A binder for this NUDIX domain-containing protein from a Clostridiales bacterium has to cover a chemically mixed surface, where clustered glutamates lie near arginines and lysines, between aromatic and aliphatic patches. The starting design is a 65-residue minibinder that meets it mainly through its third helix. Every structure and binding outcome here comes from computation rather than experiment.

Target sequence: MDIVDVKFKEKEYSFHYRVVGVIVKDEKYLVQNIYGKDYYVLPGGHVRIGESSDDALIREIREELEIDILKNEFRLFCYHENIYEKDNRVEHWIEQYYIVNAKLEKDSWSFVENDIDGVKTLNYTFVTKEELKKIDLKPLKIKELIISEKFKGISHIVSDNRNVKK

Starting binder: MTFAEAVRLFAAEANDPEKRPDLMRRSKALLAATTDPARRHTLKRLLIQMRKLSDLDEMEDFMFQ

Here is the predicted structure of the unmutated complex.
Amino acid sequence: MDIVDVKFKEKEYSFHYRVVGVIVKDEKYLVQNIYGKDYYVLPGGHVRIGESSDDALIREIREELEIDILKNEFRLFCYHENIYEKDNRVEHWIEQYYIVNAKLEKDSWSFVENDIDGVKTLNYTFVTKEELKKIDLKPLKIKELIISEKFKGISHIVSDNRNVKK
Amino acid sequence: MTFAEAVRLFAAEANDPEKRPDLMRRSKALLAATTDPARRHTLKRLLIQMRKLSDLDEMEDFMFQ
């Protein structure tokens, strides 16, 4: 059976459902950057049809970090709705953010080893909260939750930029 | 496509959203025909990175607007 992400795109609307990990080691947070970009994002990916969001997180972490996490090592802390219009299409994104306690031995690395000249890659690094304040981590509302350490319970955040005057 | 060619093409084309889909298709076919565990591991990681790049291209406007 083919792998099917929980997403669709139509002429006038699209939908995406993703999980995202805020991965913590020794009071530091894992961020990632694409070479040549001046901003950072968090590891994550789409939920698949037939897969719970917890299982999607486990799979994404396995794929990106090559570690196995247990259900008692992570907890959902934010449900984010991000809605905007682009090119006459309403984009609707749901992202579920988890705080993850994970054992990783590396502090900074590239996803693909840099043994090939000219390779652009995803770079990973653990940053302290003070360092996090100084980098451009997207989305900003999630960065603010991390800095304030609002991990208890579940925050519901709505970003809707279709009418900024309201 | 050989394994060495897949790695070279990744370095040359993976960041190009016009060329990436064909490279991904060809890399998936190569993975299906590859039995060596080390080569399979590398091909899977290349495919994961290309998927991530495609996802980030889709997300750029909303995350950063």

Each mutant is compared with the parent, the best design so far. Edited residues always belong to the binder.

## Mutant 1

Phe10 to Leu replaces a ring resting on target Val119, and Glu60 to Gln neutralizes the partner of target Lys37. Scoring places this mutant about level with the parent in predicted binding. Leu10 finds no steady contact and Gln60 only grazes Lys37, so neither original interaction seems essential here.

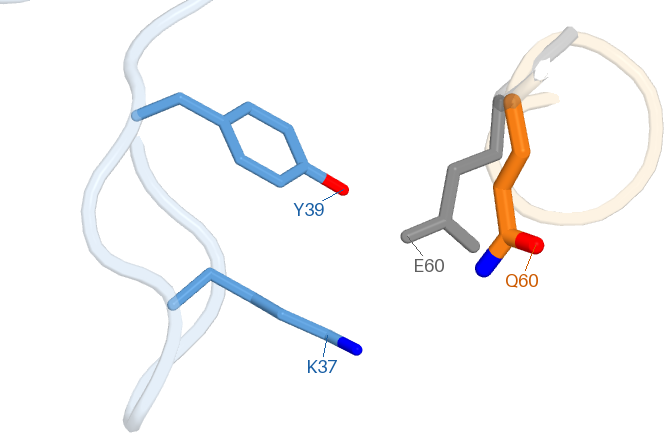
Glu60 to Gln beside target Lys37 and Tyr39, with the old side chain gray, the new one orange and target residues blue. Here and below, any dashes link polar atoms that lie close in one sampled model; the text follows the consensus of the predictions, so the two can differ.

## Mutant 2

Ala11 to Lys and Asn15 to His face a target loop, where alanine brushes Asp117 through Val119 and asparagine leans on Lys120. The mutant is predicted to bind about as strongly as the parent. Lys11 adds a hydrogen bond to the Asp117 backbone and packs against Val119, while His15 keeps the Lys120 contact. The additions bring no evident gain.

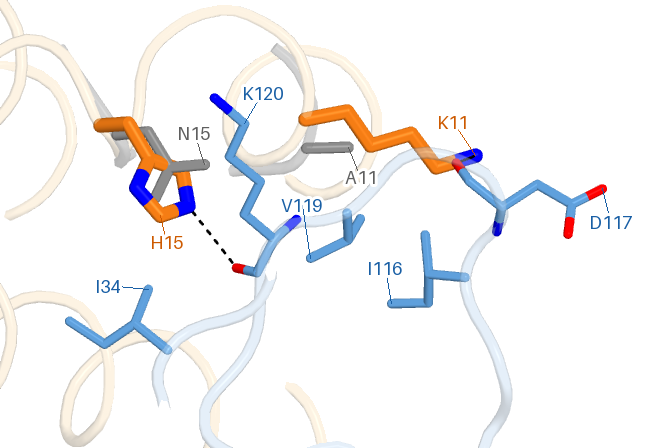
Ala11 to Lys and Asn15 to His, with target Ile116, Asp117, Val119 and Lys120.

## Mutant 3

Leu46 to Ile reshapes a contact with target Val112, and Glu60 to Lys reverses the charge facing target Lys37. Modelled affinity stays about the same. Ile46 only skims target Ile116 and Lys60 has no stable partner, again suggesting that this parent can spare the salt bridge.

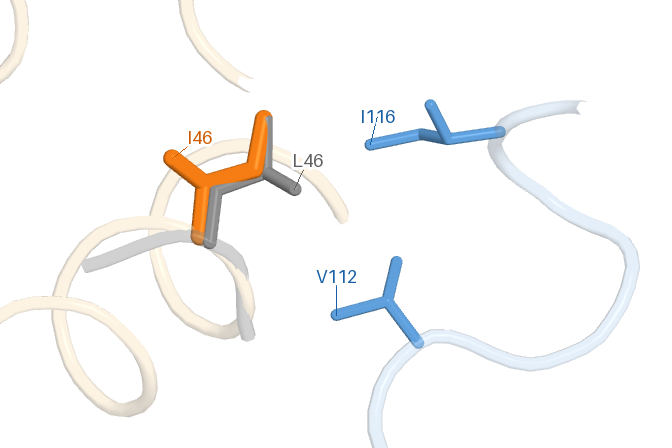
Leu46 to Ile, with target Val112 and Ile116.

## Mutant 4

His41 to Tyr changes a hydrogen-bond partner of target Glu66. Gln49 to His changes a residue that lies on target Phe111 and Thr121 and hydrogen-bonds to Thr121 and the Lys120 backbone. The predicted outcome is an improvement, and both edits pass into the new parent.

Tyr41 keeps its hydrogen bond and also packs against Glu66. His49 gives up the Thr121 hydrogen bond but keeps the backbone one and reaches target Val112 and Leu122. Both rings plausibly add buried surface while retaining a polar anchor, though their contributions cannot be separated.

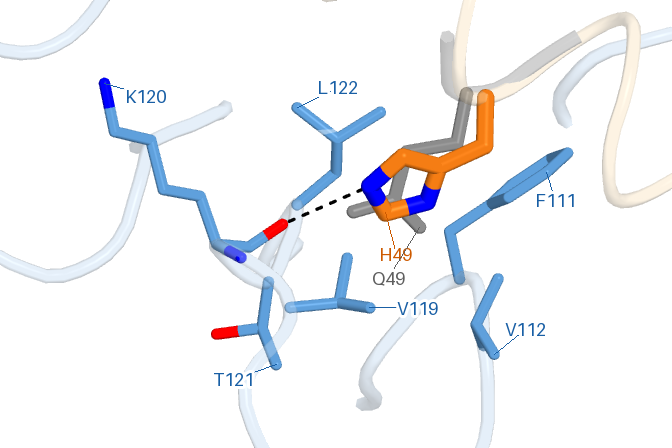
Gln49 to His among target Phe111, Val112, Lys120, Thr121 and Leu122.

## Mutant 5

Phe64 to Tyr adds a hydroxyl to a ring touching target Tyr39 and Lys138. Gln65 to Met replaces the terminal residue, which contacts target Asn82 and Tyr84 and hydrogen-bonds to Asn161. Set against the parent, its computed binding is essentially indistinguishable. Tyr64 retains only Lys138, and Met65 lies against Tyr84 and Asn161, so packing may substitute for the terminal hydrogen bond.

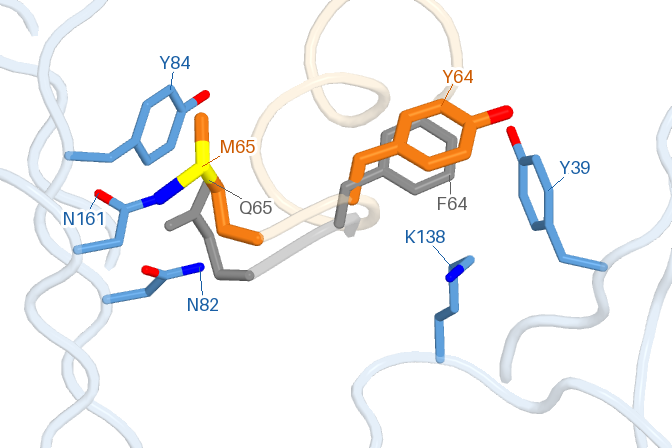
Phe64 to Tyr and Gln65 to Met, with target Tyr39, Asn82, Tyr84, Lys138 and Asn161.

## Mutant 6

Ala11 to Asp puts an acid at the edge of the target's Ile116 to Val119 loop. Ile48 to Glu puts another where isoleucine packs against target Glu63 and Phe111. With these in place, the binder is predicted to underperform the parent by a wide margin.

Glu48 keeps both neighbors but brings its negative charge close to Glu63, a likely source of repulsion. Asp11 may share the blame: it hydrogen-bonds to the Val119 backbone, while binder Asn15 and His49 each lose a hydrogen bond to that stretch of the target.

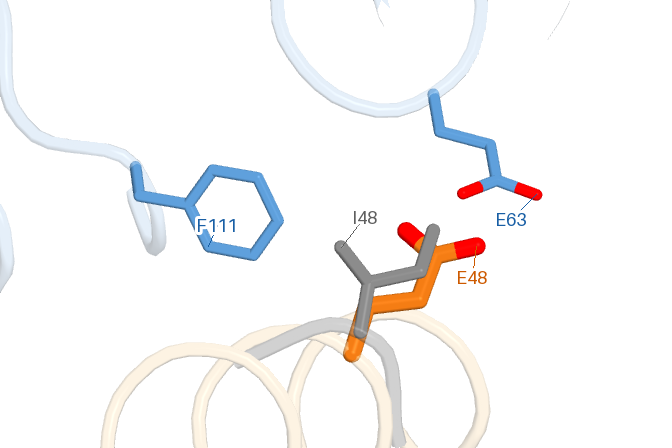
Ile48 to Glu, with target Glu63 and Phe111.

## Mutant 7

Arg45 to Met replaces a side chain that lies on target Phe111 and hydrogen-bonds to the backbones of Glu63 and Phe111. Gln65 to Tyr enlarges the residue beside target Asn82, Tyr84 and Asn161. Scoring puts predicted binding far below the parent's. Met45 preserves the packing but cannot donate those hydrogen bonds, and Tyr65 makes only glancing contacts. Either loss could explain the drop.

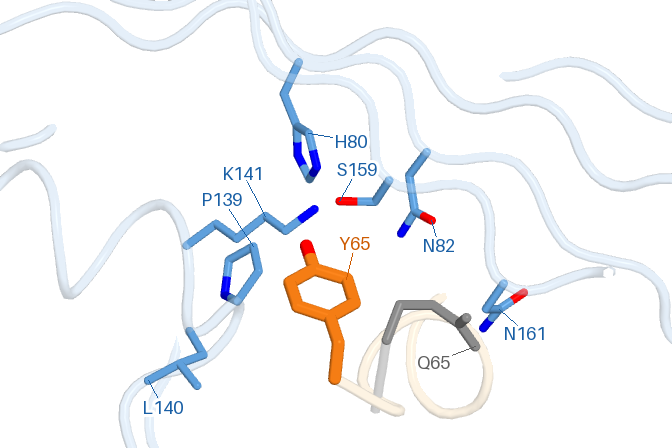
Gln65 to Tyr, with target His80, Asn82, Pro139, Ser159 and Asn161.

## Mutant 8

His49 to Phe removes the polar atoms from the ring bonded to the target's Lys120 backbone. Phe62 to Ser removes a ring touching target Asn82, Tyr84, Trp93 and Glu95. This mutant is expected to bind about as well as the parent.

Phe49 loses the hydrogen bond but keeps all its packing partners. Ser62 still touches Tyr84 and Trp93, and its backbone still hydrogen-bonds to Asn82 and Tyr84. Ring packing may be what counts at position 49, and the main chain at 62.

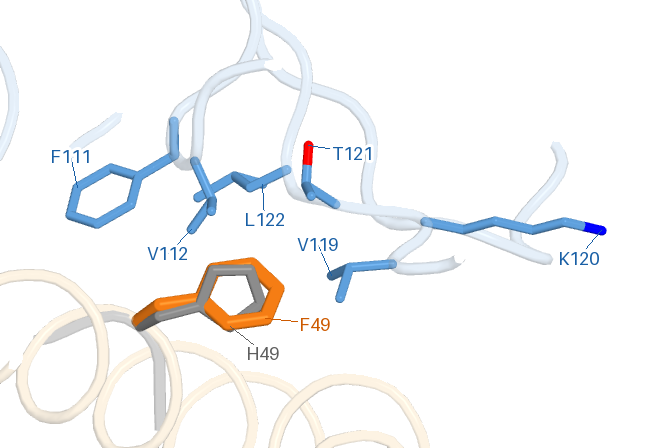
His49 to Phe among target Phe111, Val112, Lys120, Thr121 and Leu122.

## Mutant 9

Arg45 to His shortens the donor to the target's Glu63 and Phe111 backbones. Arg51 to Lys alters a residue that forms salt bridges with target Glu60 and Glu63, close to Arg48 and Arg59. Together they lower predicted affinity. His45 stays on Phe111 but hydrogen-bonds to target Glu66 instead, and Lys51 turns to target Asp5. Arginine's reach and multiple donors probably matter at one or both positions.

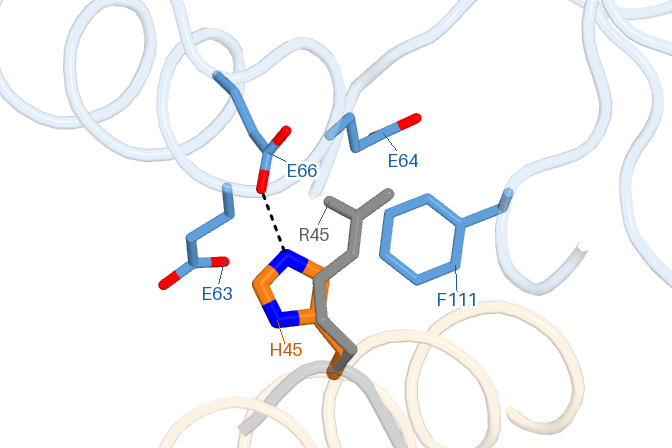
Arg45 to His, with target Glu63, Glu64, Glu66 and Phe111.

## Mutant 10

Leu56 to Gln makes a contact with target Ile34 polar, and Glu58 to Ser removes the charge paired with target Lys7. The modelled result is a decline in binding. Gln56 still meets Ile34 and hydrogen-bonds to target Tyr39, while Ser58 touches target Trp93 and bonds to Tyr84 through its backbone. These apparently fail to repay the lost salt bridge, the less hydrophobic packing, or both.

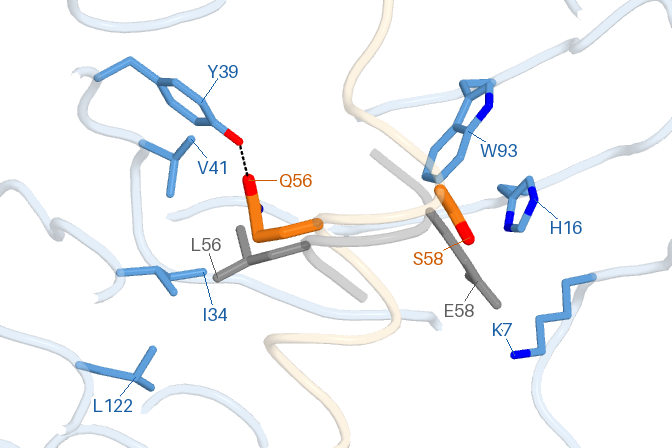
Leu56 to Gln and Glu58 to Ser, with target Lys7, Ile34, Tyr39 and Trp93.

## Mutant 11

Leu56 to Gly strips away the side chain on target Ile34, and Glu60 to Lys again reverses the charge opposite target Lys37. Predicted binding is inferior to the parent's. Gly56 makes no lasting contact and Lys60 just brushes target Tyr39. Lys60 was tolerated in mutant 3, on an earlier parent, so suspicion falls on glycine, which removes packing and tends to destabilize helices.

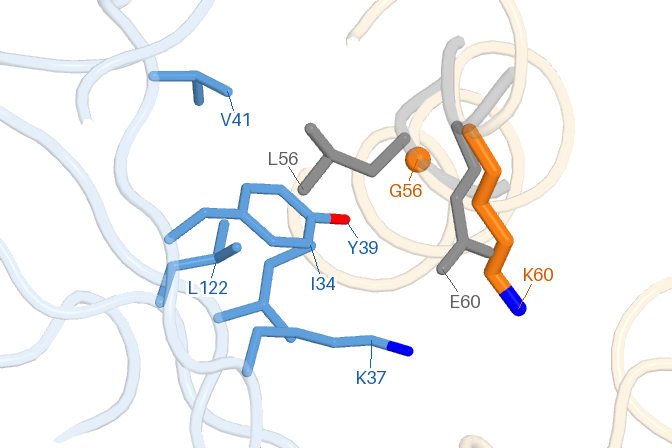
Leu56 to Gly and Glu60 to Lys, with target Ile34, Lys37 and Tyr39.

## Mutant 12

Asn15 to His replaces a residue now hydrogen-bonded to the target's Gly118 and Lys120 backbones. Phe62 to Asp swaps the ring beside target Asn82, Tyr84 and Trp93 for an acid. In the model, the binder roughly matches the parent. His15 drifts out of steady contact, while Asp62 keeps the Tyr84 backbone bond and touches Trp93. Both original side chains look dispensable, although a new salt bridge from binder Arg45 to target Glu66 may compensate.

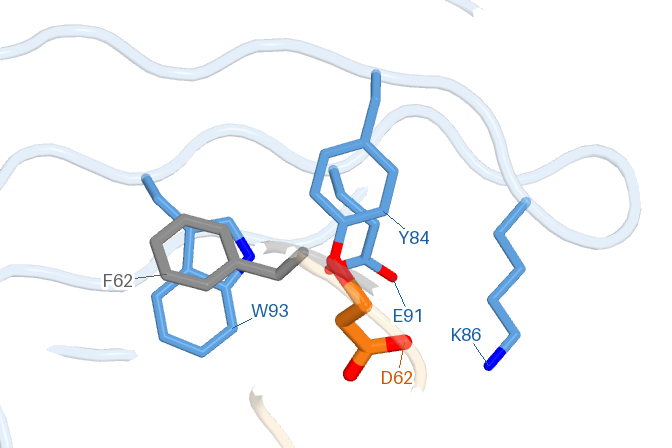
Phe62 to Asp, with target Tyr84, Lys86, Glu91 and Trp93, and the old binder laid onto the new pose.

## Mutant 13

Phe62 to Ser again trims the ring near target Tyr84 and Trp93, and Met63 to Leu branches a side chain lying on target Tyr39, Val41 and Lys138. Scoring places predicted binding above the parent's, and both edits are carried forward.

Ser62 preserves its backbone hydrogen bonds. Leu63 keeps methionine's partners and adds target Pro139, and binder Glu60 now packs against and hydrogen-bonds to Tyr39. Since Ser62 brought no gain in mutant 8, a snugger leucine is a plausible explanation, but neither edit is tested alone.

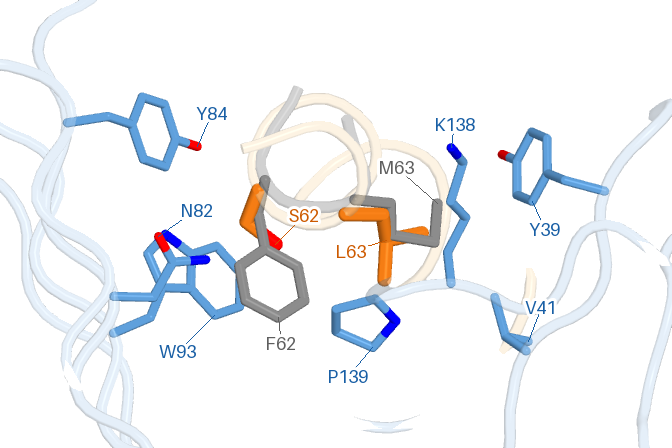
Phe62 to Ser and Met63 to Leu, with target Tyr39, Val41, Tyr84, Trp93, Lys138 and Pro139.

## Mutant 14

Arg51 to Phe removes the salt bridges to target Glu60 and Glu63. The binder's own Glu60 to Ala removes contacts with target Lys37 and Tyr39. This mutant is predicted to bind far more weakly than the parent. Its pose is too uncertain for new contacts to be read. A nonpolar ring facing carboxylates is a likely liability, though the alanine may contribute.

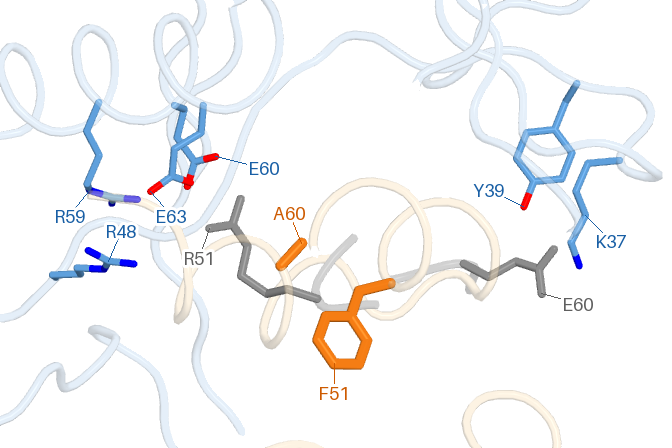
Arg51 to Phe and Glu60 to Ala laid onto the earlier design's pose, with target Lys37, Tyr39, Glu60 and Glu63.

## Mutant 15

Met59 to Ile changes the residue resting on target Arg18 and Trp93, and Gln65 to Asn shortens the one bonded to target Asn161. Computed affinity falls. Ile59 keeps both partners, and Asn65 actually gains hydrogen bonds, to target Asn82 and the Ile83, Ser159 and Asn161 backbones. The contacts do not explain this result.

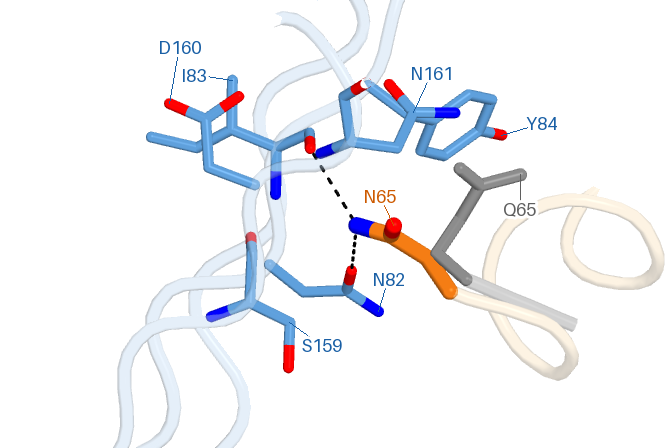
Gln65 to Asn, with target Asn82, Ile83, Tyr84, Ser159 and Asn161.

## Mutant 16

Asn15 to Glu adds charge beside target Lys120, and Glu60 to Val replaces the partner of target Lys37 and Tyr39. The predicted outcome is a decline. Glu15 hydrogen-bonds to the Lys120 backbone, but binder His49 loses its own bond there. Val60 only grazes Tyr39, and binder Leu63 slips off that ring. Position 60 may matter more in this parent, or valine may suit the helix poorly, and Glu15 cannot be excluded.

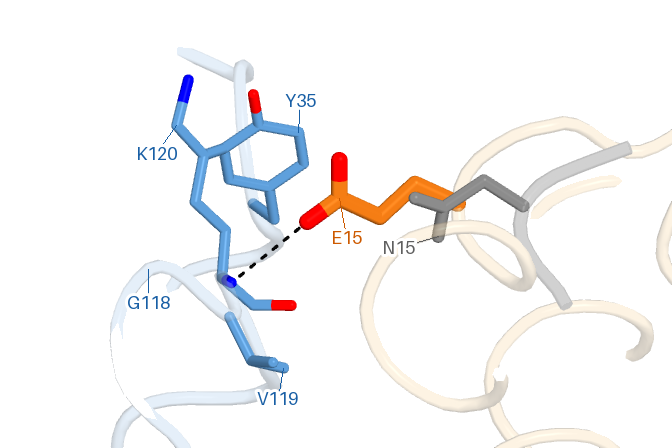
Asn15 to Glu, with target Tyr35, Gly118, Val119 and Lys120.

## What the predictions favor

The best design is mutant 13, carrying His41 to Tyr, Gln49 to His, Phe62 to Ser and Met63 to Leu. Its interface is modelled with confidence, and its predicted binding is far better than the starting design's.

Final binder: MTFAEAVRLFAAEANDPEKRPDLMRRSKALLAATTDPARRYTLKRLLIHMRKLSDLDEMEDSLFQ

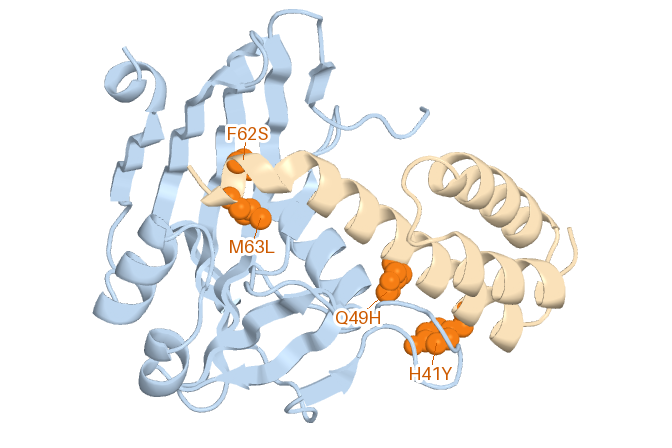
The final complex, with the target pale blue, the binder pale orange and side chains that differ from the start as orange spheres.

Because edits come in pairs, preferences at single positions are inferences. At the target's acidic patch, the predictions favor binder Arg45 and Arg51, nonpolar Ile48 and Tyr41 against target Glu66. Unedited binder Lys52 also pairs with target Glu64.

Packing is best served by a ring at binder position 49 against target Phe111 and Leu122, leucine at 56 against Ile34, and leucine at 63 among Tyr39, Val41 and Pro139. Binder Glu58 and Met59 are worth retaining, as is Glu60 once it engages target Tyr39. Position 62 can be small, since its backbone supplies the hydrogen bonds, and positions 10 and 46 tolerate conservative changes.

The predictions argue against an acid at binder position 48, replacing either interface arginine, and glycine or glutamine at 56. Extra hydrogen bonds at the loop or terminus are, on their own, a poor guide to better predicted binding.